Fitting a nanobody to a Planococcaceae DUF3006 protein

How does one binding surface meet both oily and charged chemistry? That was the problem posed by this site on a DUF3006 family protein from Planococcaceae, where a leucine-rich helix lay alongside strands and loops crowded with acidic side chains. Covering hydrocarbon is generally favorable, but covering a charged group strips away water that a partner has to replace.

The target sequence was: MRDTMTKYTIDRMEDGYYVLLDREDEEQEWLLPVTAVIGDVEEGDIVSVTVCETEENRTYELTRHEEERKAQEDYVRQLLEKLQKKNKKDV

The starting nanobody was: QVQLQESGGGLVQAGGSLRLSCVASGRIPGTSLMVWFRQAPGKERKFVAAIYGRREYYAESVKGRFTISRDNAKNTVHLQMNSLKPEDTAVYYCHSVSPLKGSEYWGKGTQVTVSS

Structure prediction before any mutation:
């Protein structure tokens, strides 16, 4: 059975909410109240979300995907090196 | 479709300061790579500064004089330029790169002219 869990990037914290962006469609925002979030996360983290409902409470357990975050940081570092090398190269 | 618009350019005397802004017309993720480039007449476009998340990067020629910053809530990137020199005269371009999709967007540029 194929894993289809959607992953999100924590884009920012605004007005008491985390704003999560769907990594497959970054125009799709998901606002999670900070007080309902379980997990030690920060802006830039790549996470999956488990929705936990008990009685009338809803909480969100955020799981960090550190390997994927590191791979993205490495890719950005490579892009920056390429962009900076253009300063040294003539036409 | 995202469009980038720079503002804040103009004529300033050497030693002066300018603050450039780049506003996006559509949502750009806060984790996108945002870059300032500049192009002097007759020269190639050159890297100036970049911001990714909370990390800032600068060309050696501008370190200590320029500061890049980002306001994700306002979908805006700034370049504070202090201690300006005639060599900083150029059209300054805002550039966005999505690390996830590889999408790239360019602004139309804003002219900065530093007179001695």
């Amino acid at each position: 059975m194929r894993d289809t869990m959607t992953k999100y990037t924590i884009d920012r914290m605004e007005d008491g909410y985390y704003v999560l962006l769907d990594r497959e469609d970054e125009e799709q925002e998901w606002l999670l109240p900070v007080t309902a979030v379980i997990g030690d996360v920060e802006e830039g983290d790549i996470v999956s979300v488990t929705v936990c409902e008990t009685e009338e409470n809803r909480t969100y357990e955020l799981t960090r995907h550190e390997e994927e975050r590191k791979a993205q940081e490495d890719y950005v570092r490579q892009l920056l090196e390429k962009l900076q090398k253009k300063n040294k190269k003539d036409v | 479709q995202v469009q980038l618009q720079e503002s804040g350019g103009g004529l300033v005397q050497a030693g002066g300061s300018l603050r450039l802004s780049c506003v996006a017309s559509g949502r750009i993720p806060g984790t996108s790579l945002m870059v300032w480039f500049r192009q002097a007449p007759g020269k190639e476009r050159k890297f100036v500064a970049a911001i990714y998340g909370r990390r800032e990067y600068y060309a050696e020629s501008v370190k200590g004089r320029f500061t890049i910053s980002r306001d994700n809530a306002k979908n805006t990137v700034h370049l504070q330029m202090n201690s300006l020199k005639p060599e900083d005269t150029a059209v300054y371009y805002c550039h966005s790169v999505s690390p996830l999709k590889g999408s790239e967007y360019w602004g139309k540029g804003t002219q900065v002219t530093v007179s001695s």

Residues were numbered sequentially along each chain, not by an antibody scheme. Every structure and outcome here was a computational prediction, and none was measured in a laboratory. Each variant made one edit to the running best, initially the starting nanobody, and was compared with it.

Variant 1. With A50→L in CDR2, predicted binding was essentially unchanged. Alanine had grazed the target's L80, and leucine instead grazed L83 on the same helix. The extra hydrocarbon apparently found no snug place to sit, and alanine stayed.

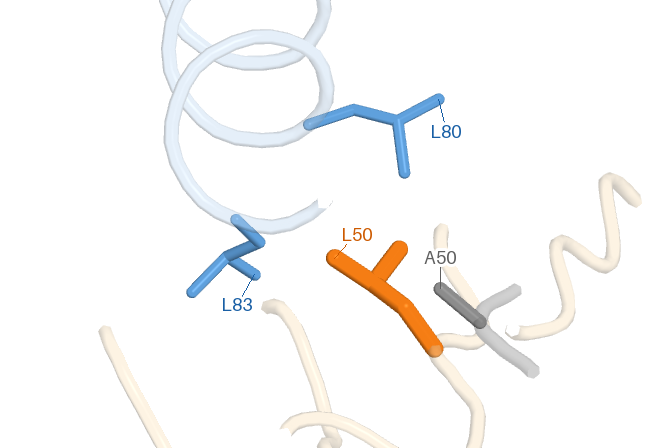
A50→L is shown near target L80 and L83, with the old side chain gray, the new one orange and target residues blue. The close-ups each come from a single predicted structure, whose polar contacts are dashed; the text goes by what most predictions agree on, which may be fewer bonds.

Variant 2. Y52→L, also in CDR2, was predicted to be severely damaging. Tyrosine had rested against E73 and V76 of the target helix, whereas with leucine the nanobody could not be placed reliably. The broad aromatic side chain may have been an important support, and it was retained.

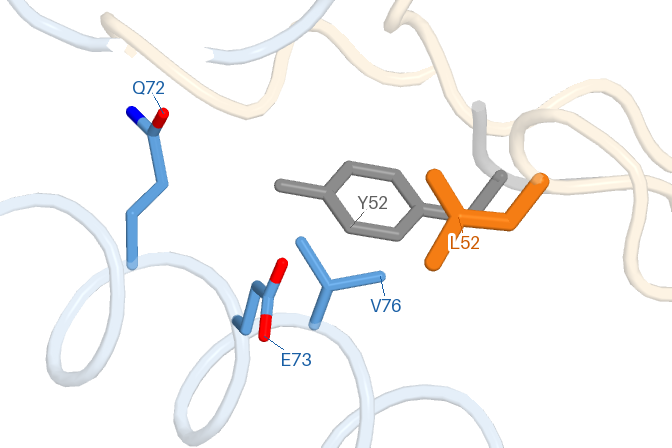
Y52→L is shown with target Q72, E73 and V76.

Variant 3. T31→S in CDR1 left predicted binding about the same. Threonine had packed against the target's strand residue T9, while serine only brushed T9 and D11. Threonine's methyl group therefore seemed to contribute little, and the running best stood.

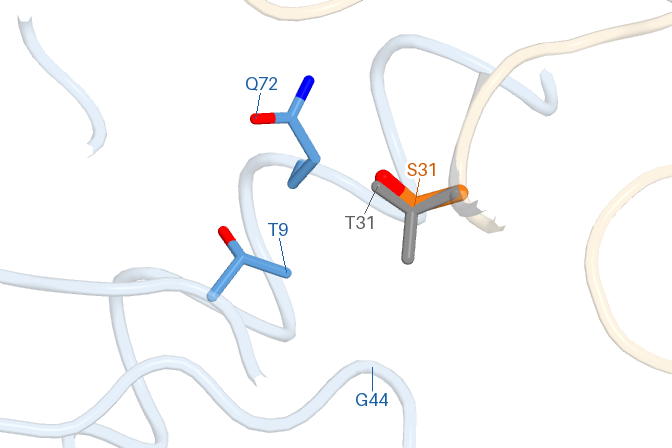
T31→S is shown with target T9, G44 and Q72.

Variant 4. With S98→N in CDR3, the nanobody was predicted to bind more tightly. Serine had scarcely reached the target's loop residue E26, but asparagine formed a hydrogen bond to it. The longer side chain probably brought a donor within range of the carboxylate. Although binder T31 lost its packing against target T9, this became the running best.

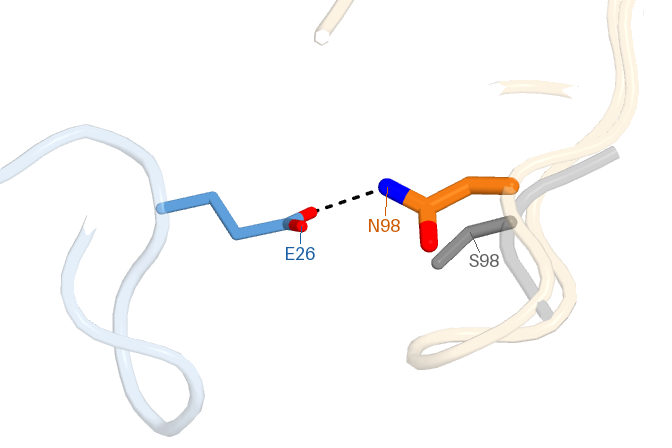
S98→N is shown beside target E26.

Variant 5. G30→E in CDR1 reduced predicted binding. Glutamate preserved glycine's backbone hydrogen bond to target D11 and added packing there, but it also brought a negative charge close to target E43. Repulsion plausibly outweighed the contacts gained here and elsewhere, and glycine stayed.

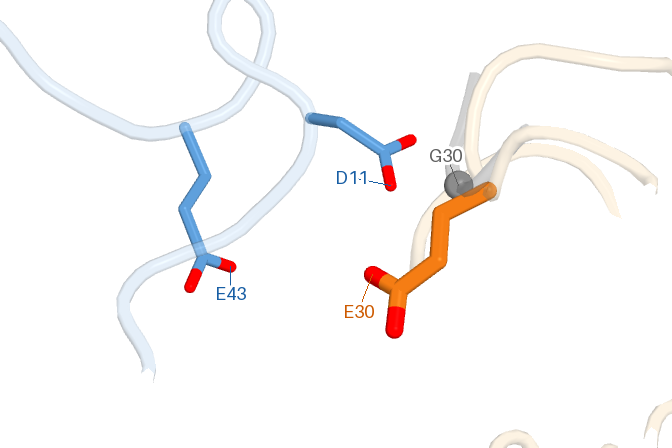
G30→E is shown with target D11 and E43.

Variant 6. The variant carrying P29→R in CDR1 was predicted to bind more weakly. Proline had lain against target L21 and E26. Arginine kept the L21 contact and made a salt bridge to target E29, but gave up E26, while binder F47 lost its packing against target L83. The new charge pair may not have repaid the loss of proline's fit and rigidity. The edit was dropped.

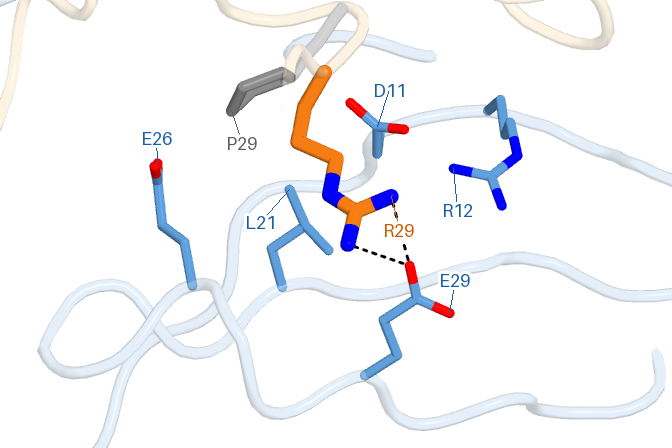
P29→R is shown with target D11, R12, L21, E26 and E29.

Variant 7. K101→N in CDR3 was predicted to be tolerated, without a gain. Both side chains made only glancing contact with target E26, which suggested that lysine's charge was doing little in this design. The running best kept its lysine.

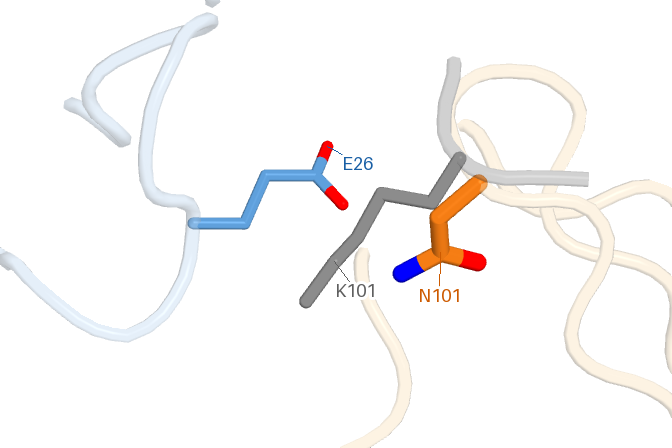
K101→N is shown beside target E26.

Variant 8. N98→H in CDR3 was predicted to be damaging. Histidine still hydrogen-bonded to target E26 and also packed against it, but binder L100 lost its packing with target R23, as did binder F47 with target L83. The bulkier ring may have unsettled the surrounding fit, and asparagine remained.

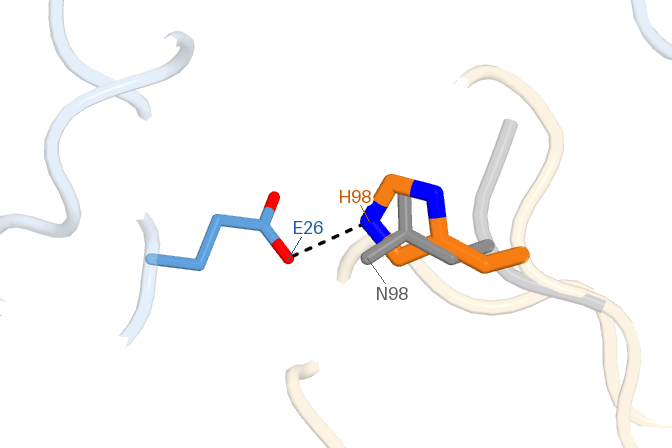
N98→H is shown with target E26.

Variant 9. N98→Y reduced predicted binding as well. Tyrosine leaned on target E26 without asparagine's hydrogen bond, and binder P29 no longer packed against that glutamate. Taken with serine and histidine, this suggested a need for a donor long enough to reach, yet compact. Asparagine again stayed.

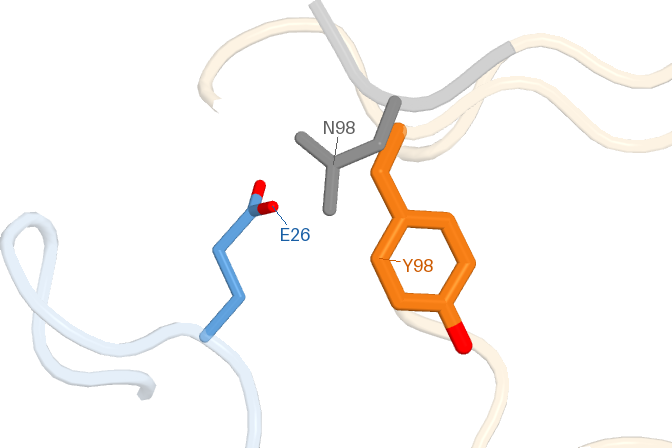
N98→Y is shown near target E26.

Variant 10. With P99→E in CDR3, the nanobody was predicted to bind far more weakly. Proline had nestled against Q72, Y75 and V76 of the target helix. The variant gave no trustworthy arrangement to inspect, but replacing a rigid, nonpolar ring with a flexible acid probably cost both packing and loop shape. Proline was kept.

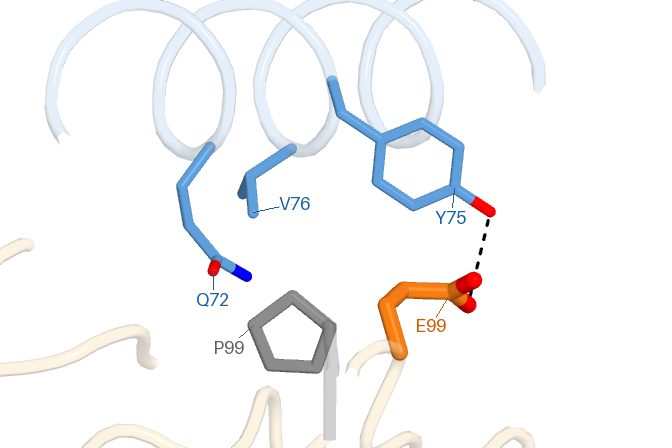
P99→E is shown with target Q72, Y75 and V76.

Variant 11. After L100→Y in CDR3, predicted binding was effectively unchanged. Leucine had packed against target R23 and E26, whereas tyrosine lay against R23 and E24 and hydrogen-bonded to the latter. This looked like an even trade, despite added packing in CDR1, and the edit was not carried forward.

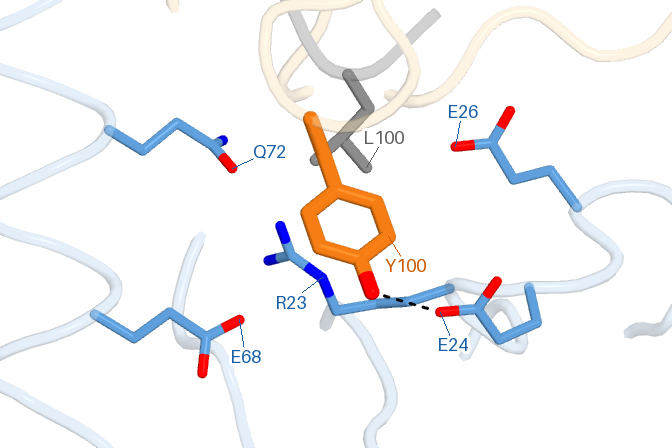
L100→Y is shown with target R23, E24, E26, E68 and Q72.

Variant 12. V35→R in CDR1 was predicted to be damaging. Valine had only skimmed target L83. Arginine pressed against it, while the binder's framework residues F37 and F47 lost their hold on that leucine. The long side chain seemed to displace better-suited aromatic partners, and valine stayed.

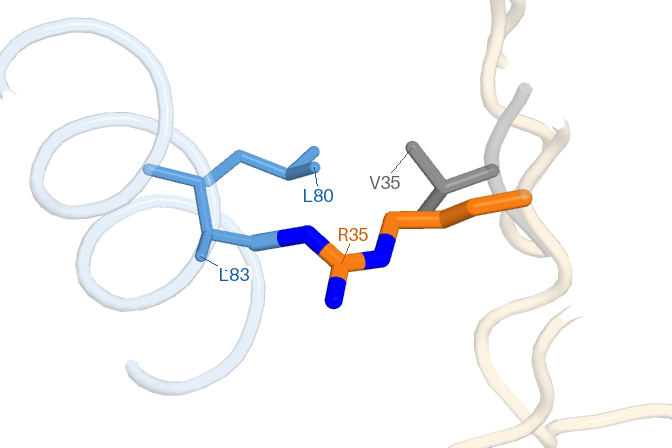
V35→R is shown with target L80 and L83.

Variant 13. R54→N in CDR2 made no appreciable difference to predicted binding. Arginine had formed a salt bridge with target E42 in the starting design but hardly reached it in the running best, and asparagine had no consistent partner. The position appeared peripheral, and the edit was set aside.

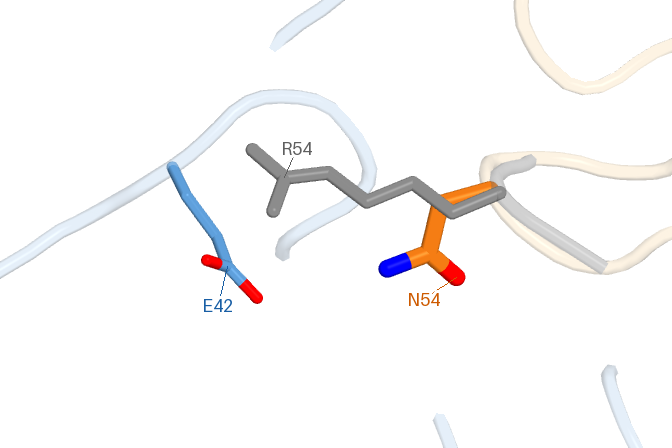
R54→N is shown with target E42.

Variant 14. The V35→F variant was predicted to bind more weakly. Phenylalanine packed against target L80 and L83, where valine had merely grazed L83, so the contacts alone did not explain the result. Since arginine had also fared worse, room at this CDR1 position may have been limited. Valine was retained.

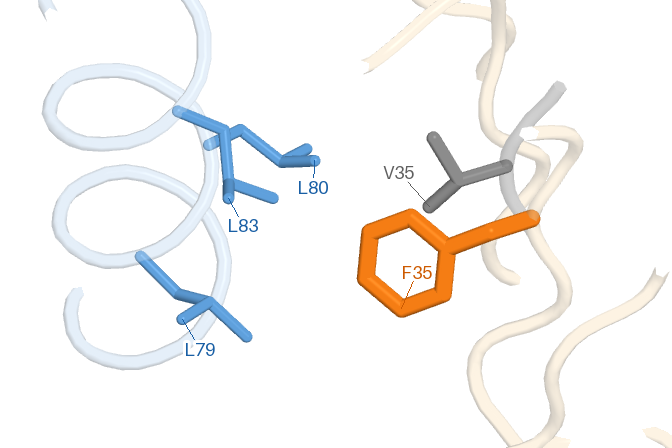
V35→F is shown with target L79, L80 and L83.

Variant 15. L100→N in CDR3 improved predicted binding. Leucine had offered target R23 and E26 only packing. Asparagine stayed against R23 and hydrogen-bonded to its backbone, its side chain and E26. Binder K101 also gained a hydrogen bond to the target's R23 backbone and packing against E24, while binder Y52 gained a hydrogen bond to target E73. A small amide that both donates and accepts probably suited this charged loop better than leucine or tyrosine. This became the running best.

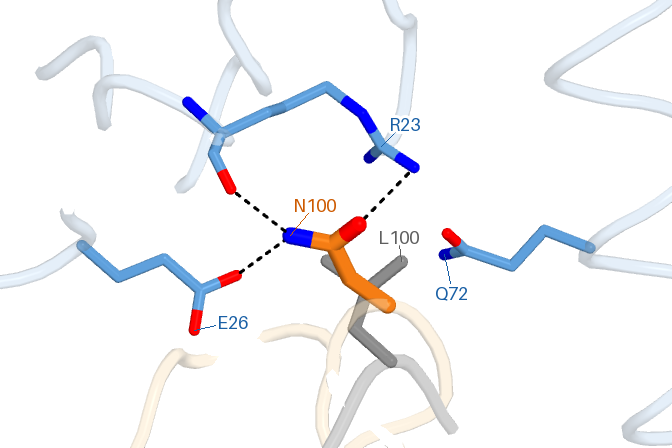
L100→N is shown with target R23, E26 and Q72.

Variant 16. T31→Q in CDR1 was predicted to be advantageous. Threonine had rested against target T9. Glutamine extended that packing to target D11 and G44, used its own backbone to hydrogen-bond with D11, and also bonded to D11's backbone. Binder K46 gained packing against target N87. Greater reach probably offered what threonine and serine could not, and the edit was kept.

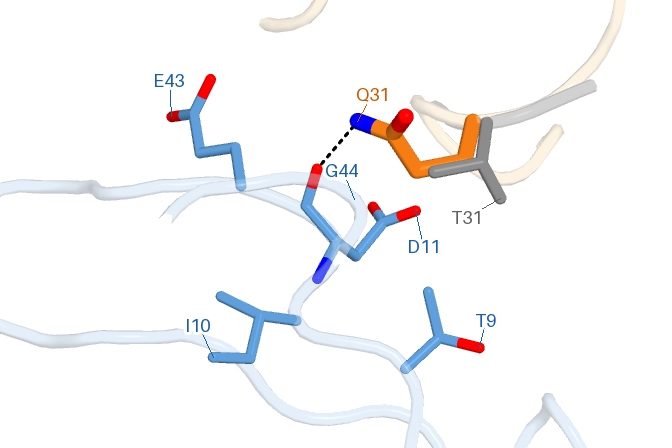
T31→Q is shown with target T9, I10, D11, E43 and G44.

The best design overall combined S98→N, L100→N and T31→Q, and was predicted to bind far more tightly than the start, with a confidently modelled interface.

Its sequence was: QVQLQESGGGLVQAGGSLRLSCVASGRIPGQSLMVWFRQAPGKERKFVAAIYGRREYYAESVKGRFTISRDNAKNTVHLQMNSLKPEDTAVYYCHSVNPNKGSEYWGKGTQVTVSS

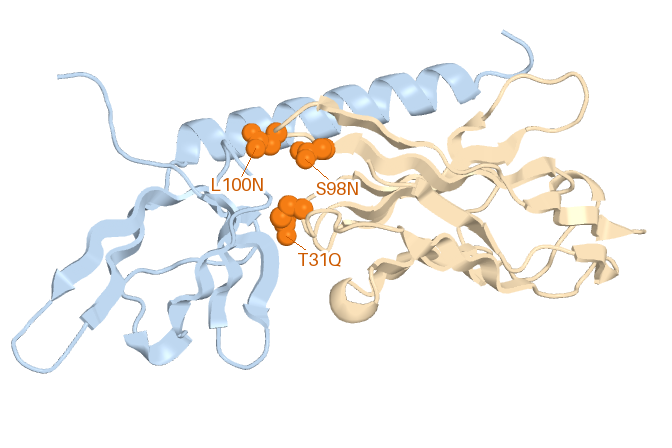
The final complex is shown with the target pale blue, the binder pale orange and the side chains that differ from the start as orange spheres.

So what did this target want? Along its helix, the predictions favored keeping the binder's aromatic Y52 and rigid P99, whose replacements caused the largest setbacks. Binder L33, F37, F47, Y57 and V97 completed the cover over the target's leucines, although none was edited. On the strands and loops, the predictions favored neutral amides of suitable length: binder Q31 against target D11, N98 against target E26, and N100 against target R23 and E26.

The predictions argued against bulk at binder position 35, aromatic rings at 98, glutamate at 30 or 99, and arginine in place of P29. An added contact, even a salt bridge, was not enough by itself. The favored designs added well-placed hydrogen bonds to the polar surface while preserving the packing along the helix.